# Editing a minibinder against a Streptomyces YjfA family protein

The target is a YjfA family protein from Streptomyces: MGAALVLLCLSPTLAATSAAAAETAGCTRSGCTGKDPIVMGCDADAQVIEQINQGNDIELKLVWSPACQATWAKVSVNPLYQQPVYAALWQTPTLGGFAAPRPTPSITTSNPSGVSPMGDWKMTSKACWNSRNDNWEPEPLLYEEGGKVIPTALINGDCTDWI

The starting minibinder, our first baseline: QNYLVKVVVYDEDGDEDPLEDVTVSVDGETITPLSSTIDDDFKTIVFIPDTLEGLKINLPGAVVEDLEEGEQEYEVDDFEVEVQVRKLEPAQ

Predicted starting complex, target first:
Amino acid sequence: MGAALVLLCLSPTLAATSAAAAETAGCTRSGCTGKDPIVMGCDADAQVIEQINQGNDIELKLVWSPACQATWAKVSVNPLYQQPVYAALWQTPTLGGFAAPRPTPSITTSNPSGVSPMGDWKMTSKACWNSRNDNWEPEPLLYEEGGKVIPTALINGDCTDWI
Amino acid sequence: QNYLVKVVVYDEDGDEDPLEDVTVSVDGETITPLSSTIDDDFKTIVFIPDTLEGLKINLPGAVVEDLEEGEQEYEVDDFEVEVQVRKLEPAQ
């Protein structure tokens, strides 16, 4: 138990991070839905739930804020990557219905990273990217295989697992 | 320290009924997971605890405990259990 007190140098940084995140959280859970995680202060304590990479070109993260109890997608694209990248957070609805994407802002050479609007972290979520934006269909709650266009992963992109 | 814990439990006989009784707890208190789904013959539980101490996966007739960071597999009674434990990193 004395060793834990000796490690207070590490604890102050963790405590400061937790305290700062709690003081800057502008929303919680469903109150964060559709809002910008940076504007609401949720990015201050963000942690990576899942990450996928396309070589050295695309880094896609599903992230959450413990203080806000909210989740979102974060994407970074190598500025030398010459194909379009569209990214979004997807969530399943609590009461049924179709999942819909919460897309990041447009990714460009001059703005090669972005975050999606948030969703409640208790909703099952995934982050996705693809190279085409022209056929984003609402994903059904229980999407069926066999001829249905999957909005993000099956054509020219990838997704995290549902979390 | 938050961890992402993903648990996949298979029933050896492929029965779904025993899987409904699979829960997770910390120090004897059952936790409501982030998600808990049964798909065919396996159950997936995902949760984000702030400690691994006292964390248990409760099965009918068995318990998996003393989880560590990394990937682990257990065979317990009529179940196969796969566990992934990962420290969550700052997104920065």

All structures and binding effects described here come from computational prediction, and none has been measured.

Trial 1. N2S/E89D is computed to be unfavorable. In the baseline, binder loop residue Asn2 hydrogen-bonds to target Gln47 and rests against it, while binder Glu89 forms a backbone-to-backbone hydrogen bond with target Val48. The variant cannot be placed reliably on the target. Serine may be too short to reach Gln47, but the effects of the two edits cannot be separated.

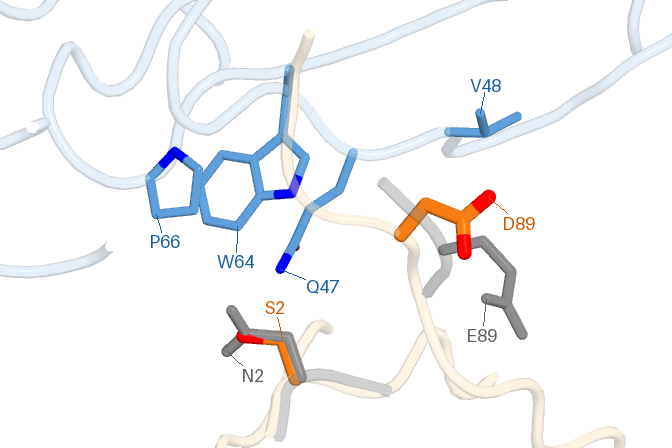
E89D and N2S laid onto the baseline pose, with old side chains in gray, new ones in orange, and target Gln47, Val48, Trp64 and Pro66 in blue. Only one of the repeated predictions is pictured each time, with dashes for its possible hydrogen bonds; the description keeps to bonds found in a majority of the models.

Trial 2. A91S ranks worse than the baseline. Ala91, in the binder's C-terminal loop, nestles against target Ala46, Gln47 and Val63, and its backbone hydrogen-bonds to target Ala46, Lys61 and Lys74. With serine, no dependable binding arrangement emerges. One possibility is that the added hydroxyl gives up contact with water without finding a good partner in return.

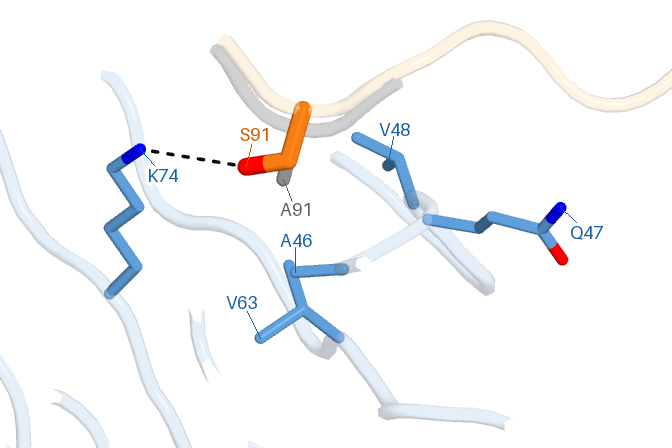
A91S beside target Ala46, Gln47, Val48, Val63 and Lys74.

Trial 3. With N2K/K6F, predicted affinity falls. The binder gives up the asparagine that hydrogen-bonds to target Gln47, and an aromatic ring replaces Lys6, a first-strand residue with no consistent target contact in this baseline. The variant's position is too uncertain to read new contacts from, and either edit could be responsible.

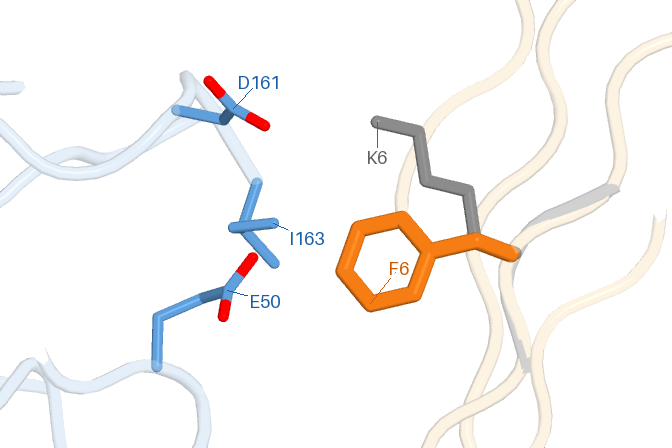
K6F laid onto the baseline pose, near target Glu50, Asp161 and Ile163.

Trial 4. T32W/E89L is expected to hurt. Binder loop residue Thr32 only grazes target Lys122, and binder Glu89 holds target Val48 through its backbone. Neither side chain is tightly packed against the target, so the hydrophobic replacements may have little to bury themselves against. Without a trustworthy model of the new complex, that remains a guess.

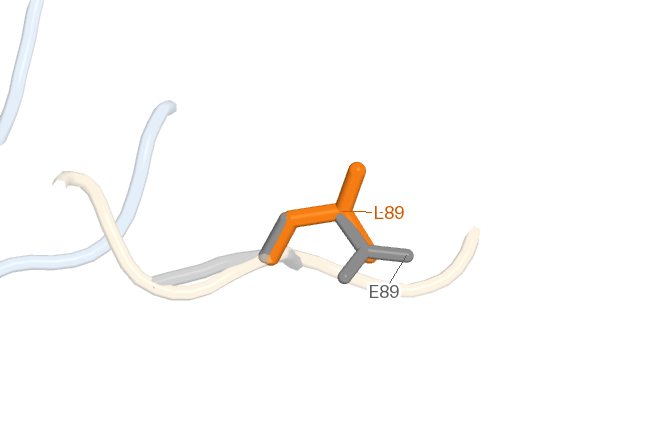
E89L on the binder, with no target residue near enough to draw.

Trial 5. The modelled interface deteriorates with L88F. Leu88, in the binder's C-terminal loop, lies against target Gln47, whereas the phenylalanine variant has no well-defined placement. Both side chains are hydrophobic, which suggests that the difficulty lies in the size or shape of the rigid ring.

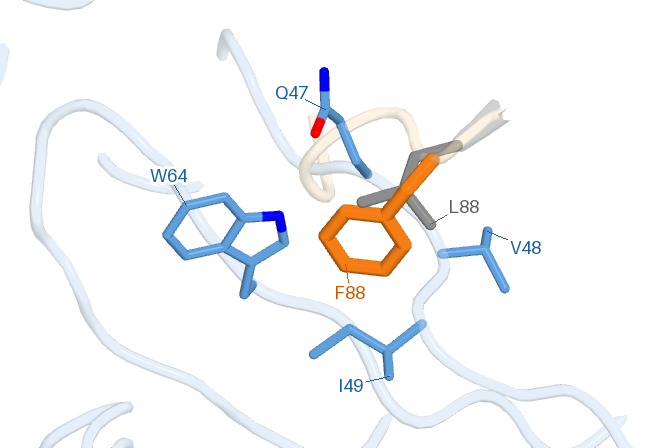
L88F laid onto the baseline pose, with target Gln47, Val48, Ile49 and Trp64.

Trial 6. L4H/V46I/A91S ranks worse, so the starting design remains the baseline. Binder strand residues Leu4 and Val46 make only glancing contact with target Ile49 and Ile163, respectively, while binder Ala91 sits closely against target Ala46, Gln47 and Val63. The new contacts cannot be assigned with confidence. A91S is unfavorable alone and could account for this result, so we learn little about the other two edits.

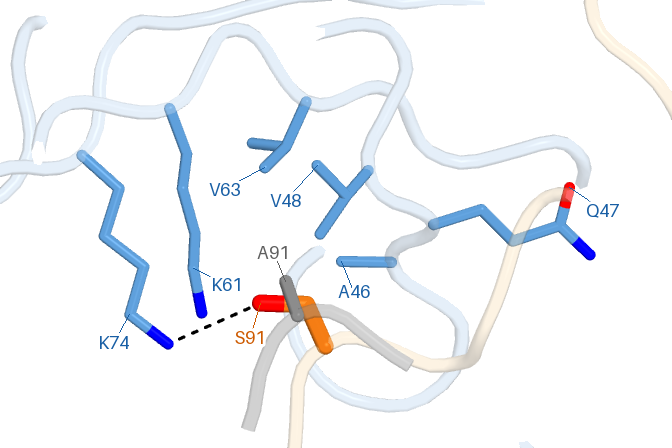
A91S among target Ala46, Gln47, Val48, Lys61, Val63 and Lys74.

Trial 7. With L34K, predicted affinity rises sharply, and the edit enters the baseline. Leu34, on the binder's third strand, leans on target Trp121 and Lys122. Lysine keeps the contact with Trp121, adds one with target Ile163, and hydrogen-bonds to the backbones of target Trp121, Met123 and Ile163. It probably suits these loops because its long carbon chain can still pack while its charged tip donates hydrogen bonds to carbonyl oxygens, which a leucine side chain cannot do.

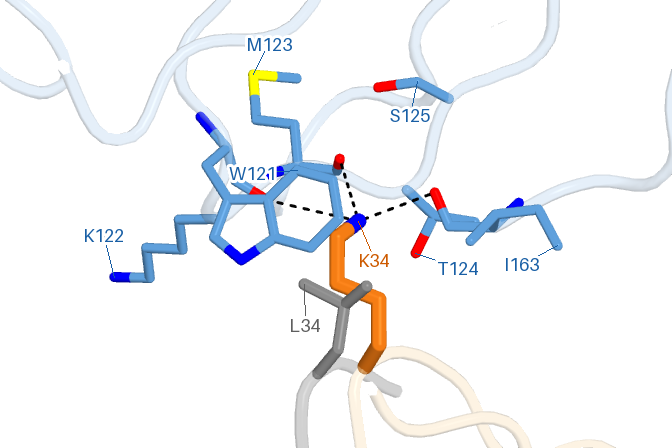
L34K with target Trp121, Lys122, Met123, Thr124, Ser125 and Ile163.

Trial 8. K34E/E53D/E68D is computed to be strongly unfavorable. Binder loop residues Glu53 and Glu68 have no lasting contact with the target, so suspicion falls on the loss of Lys34, though this trial does not isolate it. The variant finds no reliable orientation. A negatively charged glutamate cannot donate lysine's hydrogen bonds and would likely be repelled by the target's backbone oxygens.

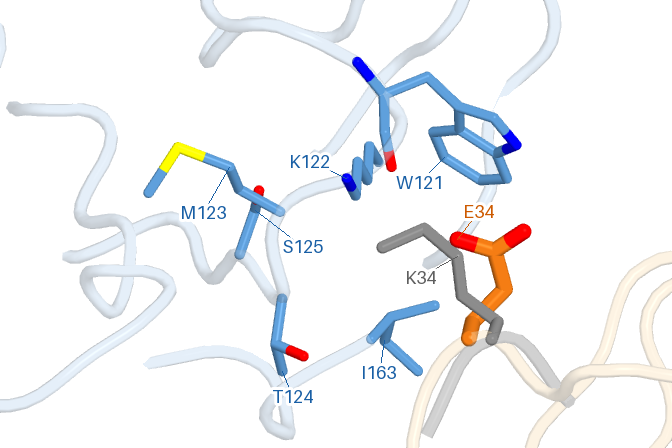
K34E laid onto the baseline pose, beside target Trp121 through Ser125 and Ile163.

Trial 9. V46L/L88F/P90Y ranks far worse. In the current baseline, binder Val46 packs against target Ile163, binder Leu88 meets target Gln47, and binder Pro90 skims target Ala46 through Val48. How the variant would sit is unresolved. L88F is already suspect from trial 5, and reshaping position 46 or removing proline's restraint on the loop may add to the cost.

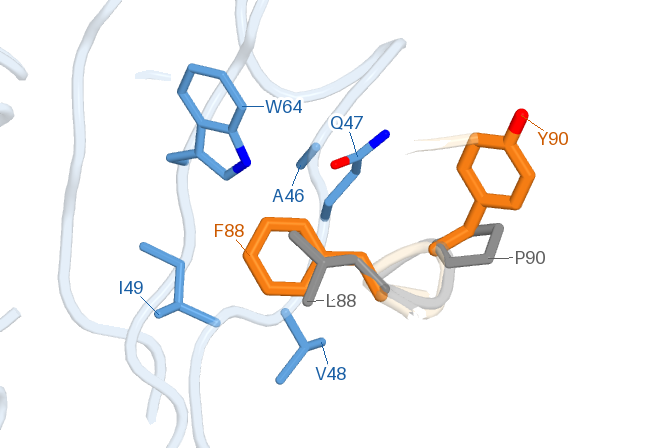
L88F and P90Y near target Ala46, Gln47, Val48, Ile49 and Trp64.

Trial 10. The modelled interface improves with V8K/A91D, and both edits are carried forward. Binder Asp91 retains alanine's backbone hydrogen bond to target Ala46, packs against target Ala46, Val48 and Lys74, and adds salt bridges to target Lys61 and Lys74. Position 8, on the binder's first strand, has no persistent target contact before or after. The likelier source of the gain is therefore aspartate, which offers the two lysines a negative charge that alanine and serine lack.

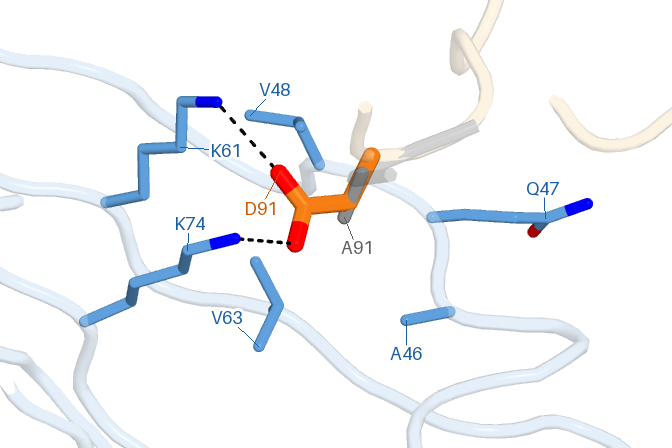
A91D with target Ala46, Gln47, Val48, Lys61, Val63 and Lys74.

Trial 11. Predicted affinity falls steeply with K34W/S35Q/E89Y. Binder Trp34 lies against target Trp64, Gln69 and Trp121 but makes none of lysine's hydrogen bonds to the target backbone. Binder Gln35 merely brushes target Trp121 and Lys122, while Tyr89 keeps the backbone bond to target Val48, packs against it, and hydrogen-bonds to target Gln51. The binder also shifts: its Arg86 gains a salt bridge to target Glu50, its Lys6 loses one, and its Asn2 lets go of target Gln47. The added packing seems a poor substitute for the lost polar contacts, although no single edit can be blamed.

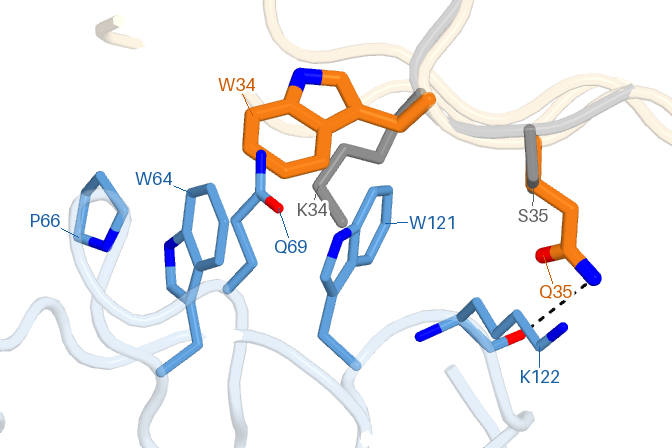
K34W and S35Q, with the old binder laid onto the new pose, near target Trp64, Pro66, Gln69, Trp121 and Lys122.

Trial 12. E20R/V85I leaves predicted affinity essentially unchanged, and neither edit is kept. Binder loop position 20 goes from no regular contact to a faint touch on target Glu145, and strand position 85 engages the target with neither side chain. Both seem too peripheral for these edits to matter, even with a reversal of charge.

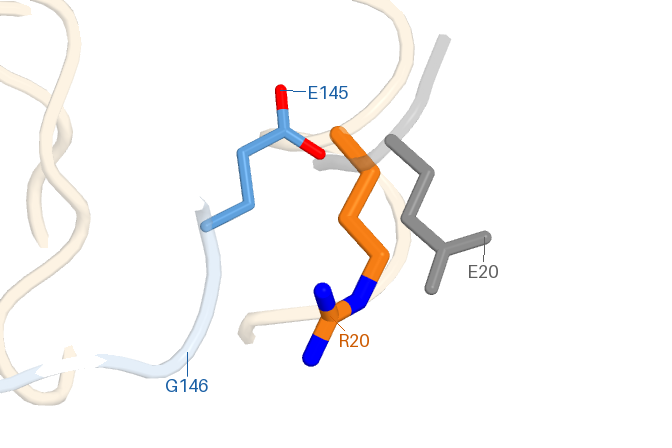
E20R near target Glu145 and Gly146.

Trial 13. E82D/D91G is expected to hurt. Binder Gly91 preserves the backbone bond to target Ala46 but loses aspartate's packing and its salt bridges to target Lys61 and Lys74. New contacts elsewhere, from binder Leu4 to target Ile49 and Glu50 and from binder Lys6 to target Asp161, do not make up the difference. Binder strand position 82 has no stable target contact in either form, so the missing side chain at 91 is the probable cause.

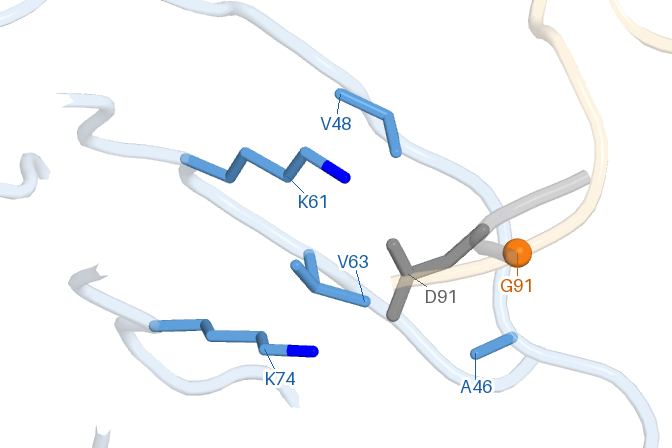
D91G beside target Ala46, Val48, Lys61, Val63 and Lys74.

Trial 14. L4N/T37S/Q72E is computed to be favorable, and all three edits join the baseline. Binder position 4 trades leucine's packing against target Ile163 for asparagine's hydrogen bonds to target Glu50 and the backbone of Ile49. On the binder's third strand, Ser37 settles against target Trp162, where threonine has no consistent contact, while position 72 stays out of the interface. In addition, binder Lys6 now packs against target Asp161, binder Lys8 forms a salt bridge with that aspartate, and binder Ser35 hydrogen-bonds to the backbone of Trp162. This wider polar network plausibly explains the gain, but the credit cannot be divided among the edits.

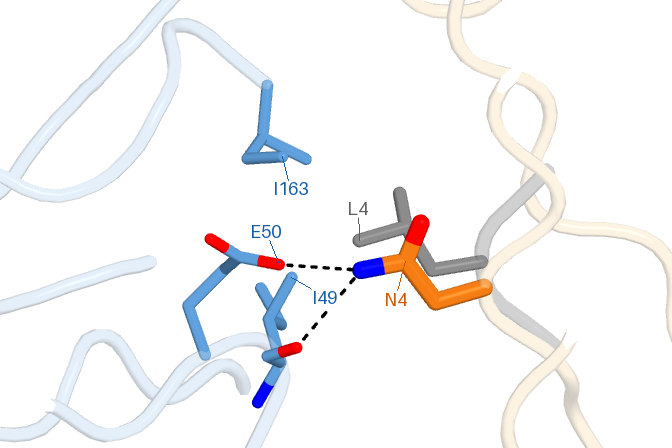
L4N with target Ile49, Glu50 and Ile163.

Trial 15. With D91P, the modelled interface deteriorates. Binder Pro91 still touches target Ala46 and Val48, but the backbone hydrogen bond to Ala46 and the salt bridges to target Lys61 and Lys74 disappear. That fits proline's lack of both an amide hydrogen and a charge. Farther away, binder Ile48 gains contact with target Trp64, but binder Asn4 loses its bond to target Glu50, and binder Lys6 and Lys8 lose their packing and salt bridge, respectively, with target Asp161.

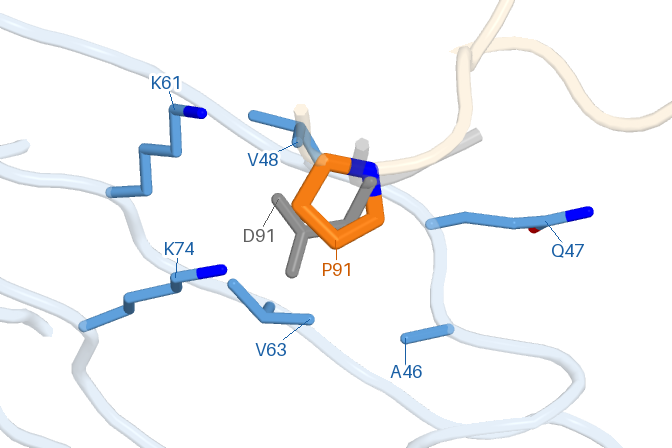
D91P among target Ala46, Gln47, Val48, Lys61, Val63 and Lys74.

The best design overall comes from trial 14. It carries L4N/V8K/L34K/T37S/Q72E/A91D, ranks far better than the start, and has a confidently predicted interface.

Its sequence is: QNYNVKVKVYDEDGDEDPLEDVTVSVDGETITPKSSSIDDDFKTIVFIPDTLEGLKINLPGAVVEDLEEGEEEYEVDDFEVEVQVRKLEPDQ

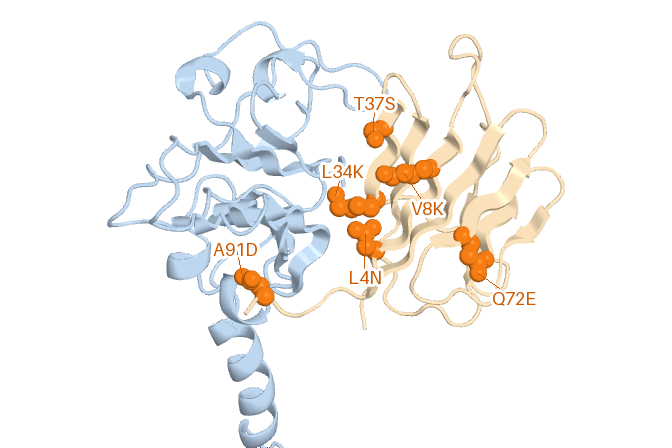
The whole final complex, with the target in pale blue, the binder in pale orange, and side chains that differ from the start as orange spheres.

What does this target want from a binder? The predictions most clearly favor lysine at binder position 34, where it can pack and also hydrogen-bond to the backbones of target Trp121, Met123 and Ile163. At binder position 91 they favor aspartate, which pairs with target Lys61 and Lys74 while keeping its backbone bonded to target Ala46.

Much of the remaining modelled interface is polar. Binder Asn2, Asn4, Arg86 and the backbone of Glu89 hydrogen-bond along the target strand from Gln47 to Glu50. Binder Lys6, Lys8 and Arg86 supply positive charge to the acidic pair of target Glu50 and Asp161, and the small binder residues Ser35 and Ser37 fit beside target Trp162. Medium-sized aliphatic side chains at binder positions 46, 48 and 88 add packing.

The predictions argue against serine, proline and probably glycine at binder position 91, and against phenylalanine at 88. Glutamate or tryptophan at 34 and replacements of Asn2 or Glu89 also look best avoided, though that evidence comes only from combined edits. Across these trials, the predicted gains accompany well-placed hydrogen bonds and matched charges, and every variant that adds an aromatic side chain ranks worse.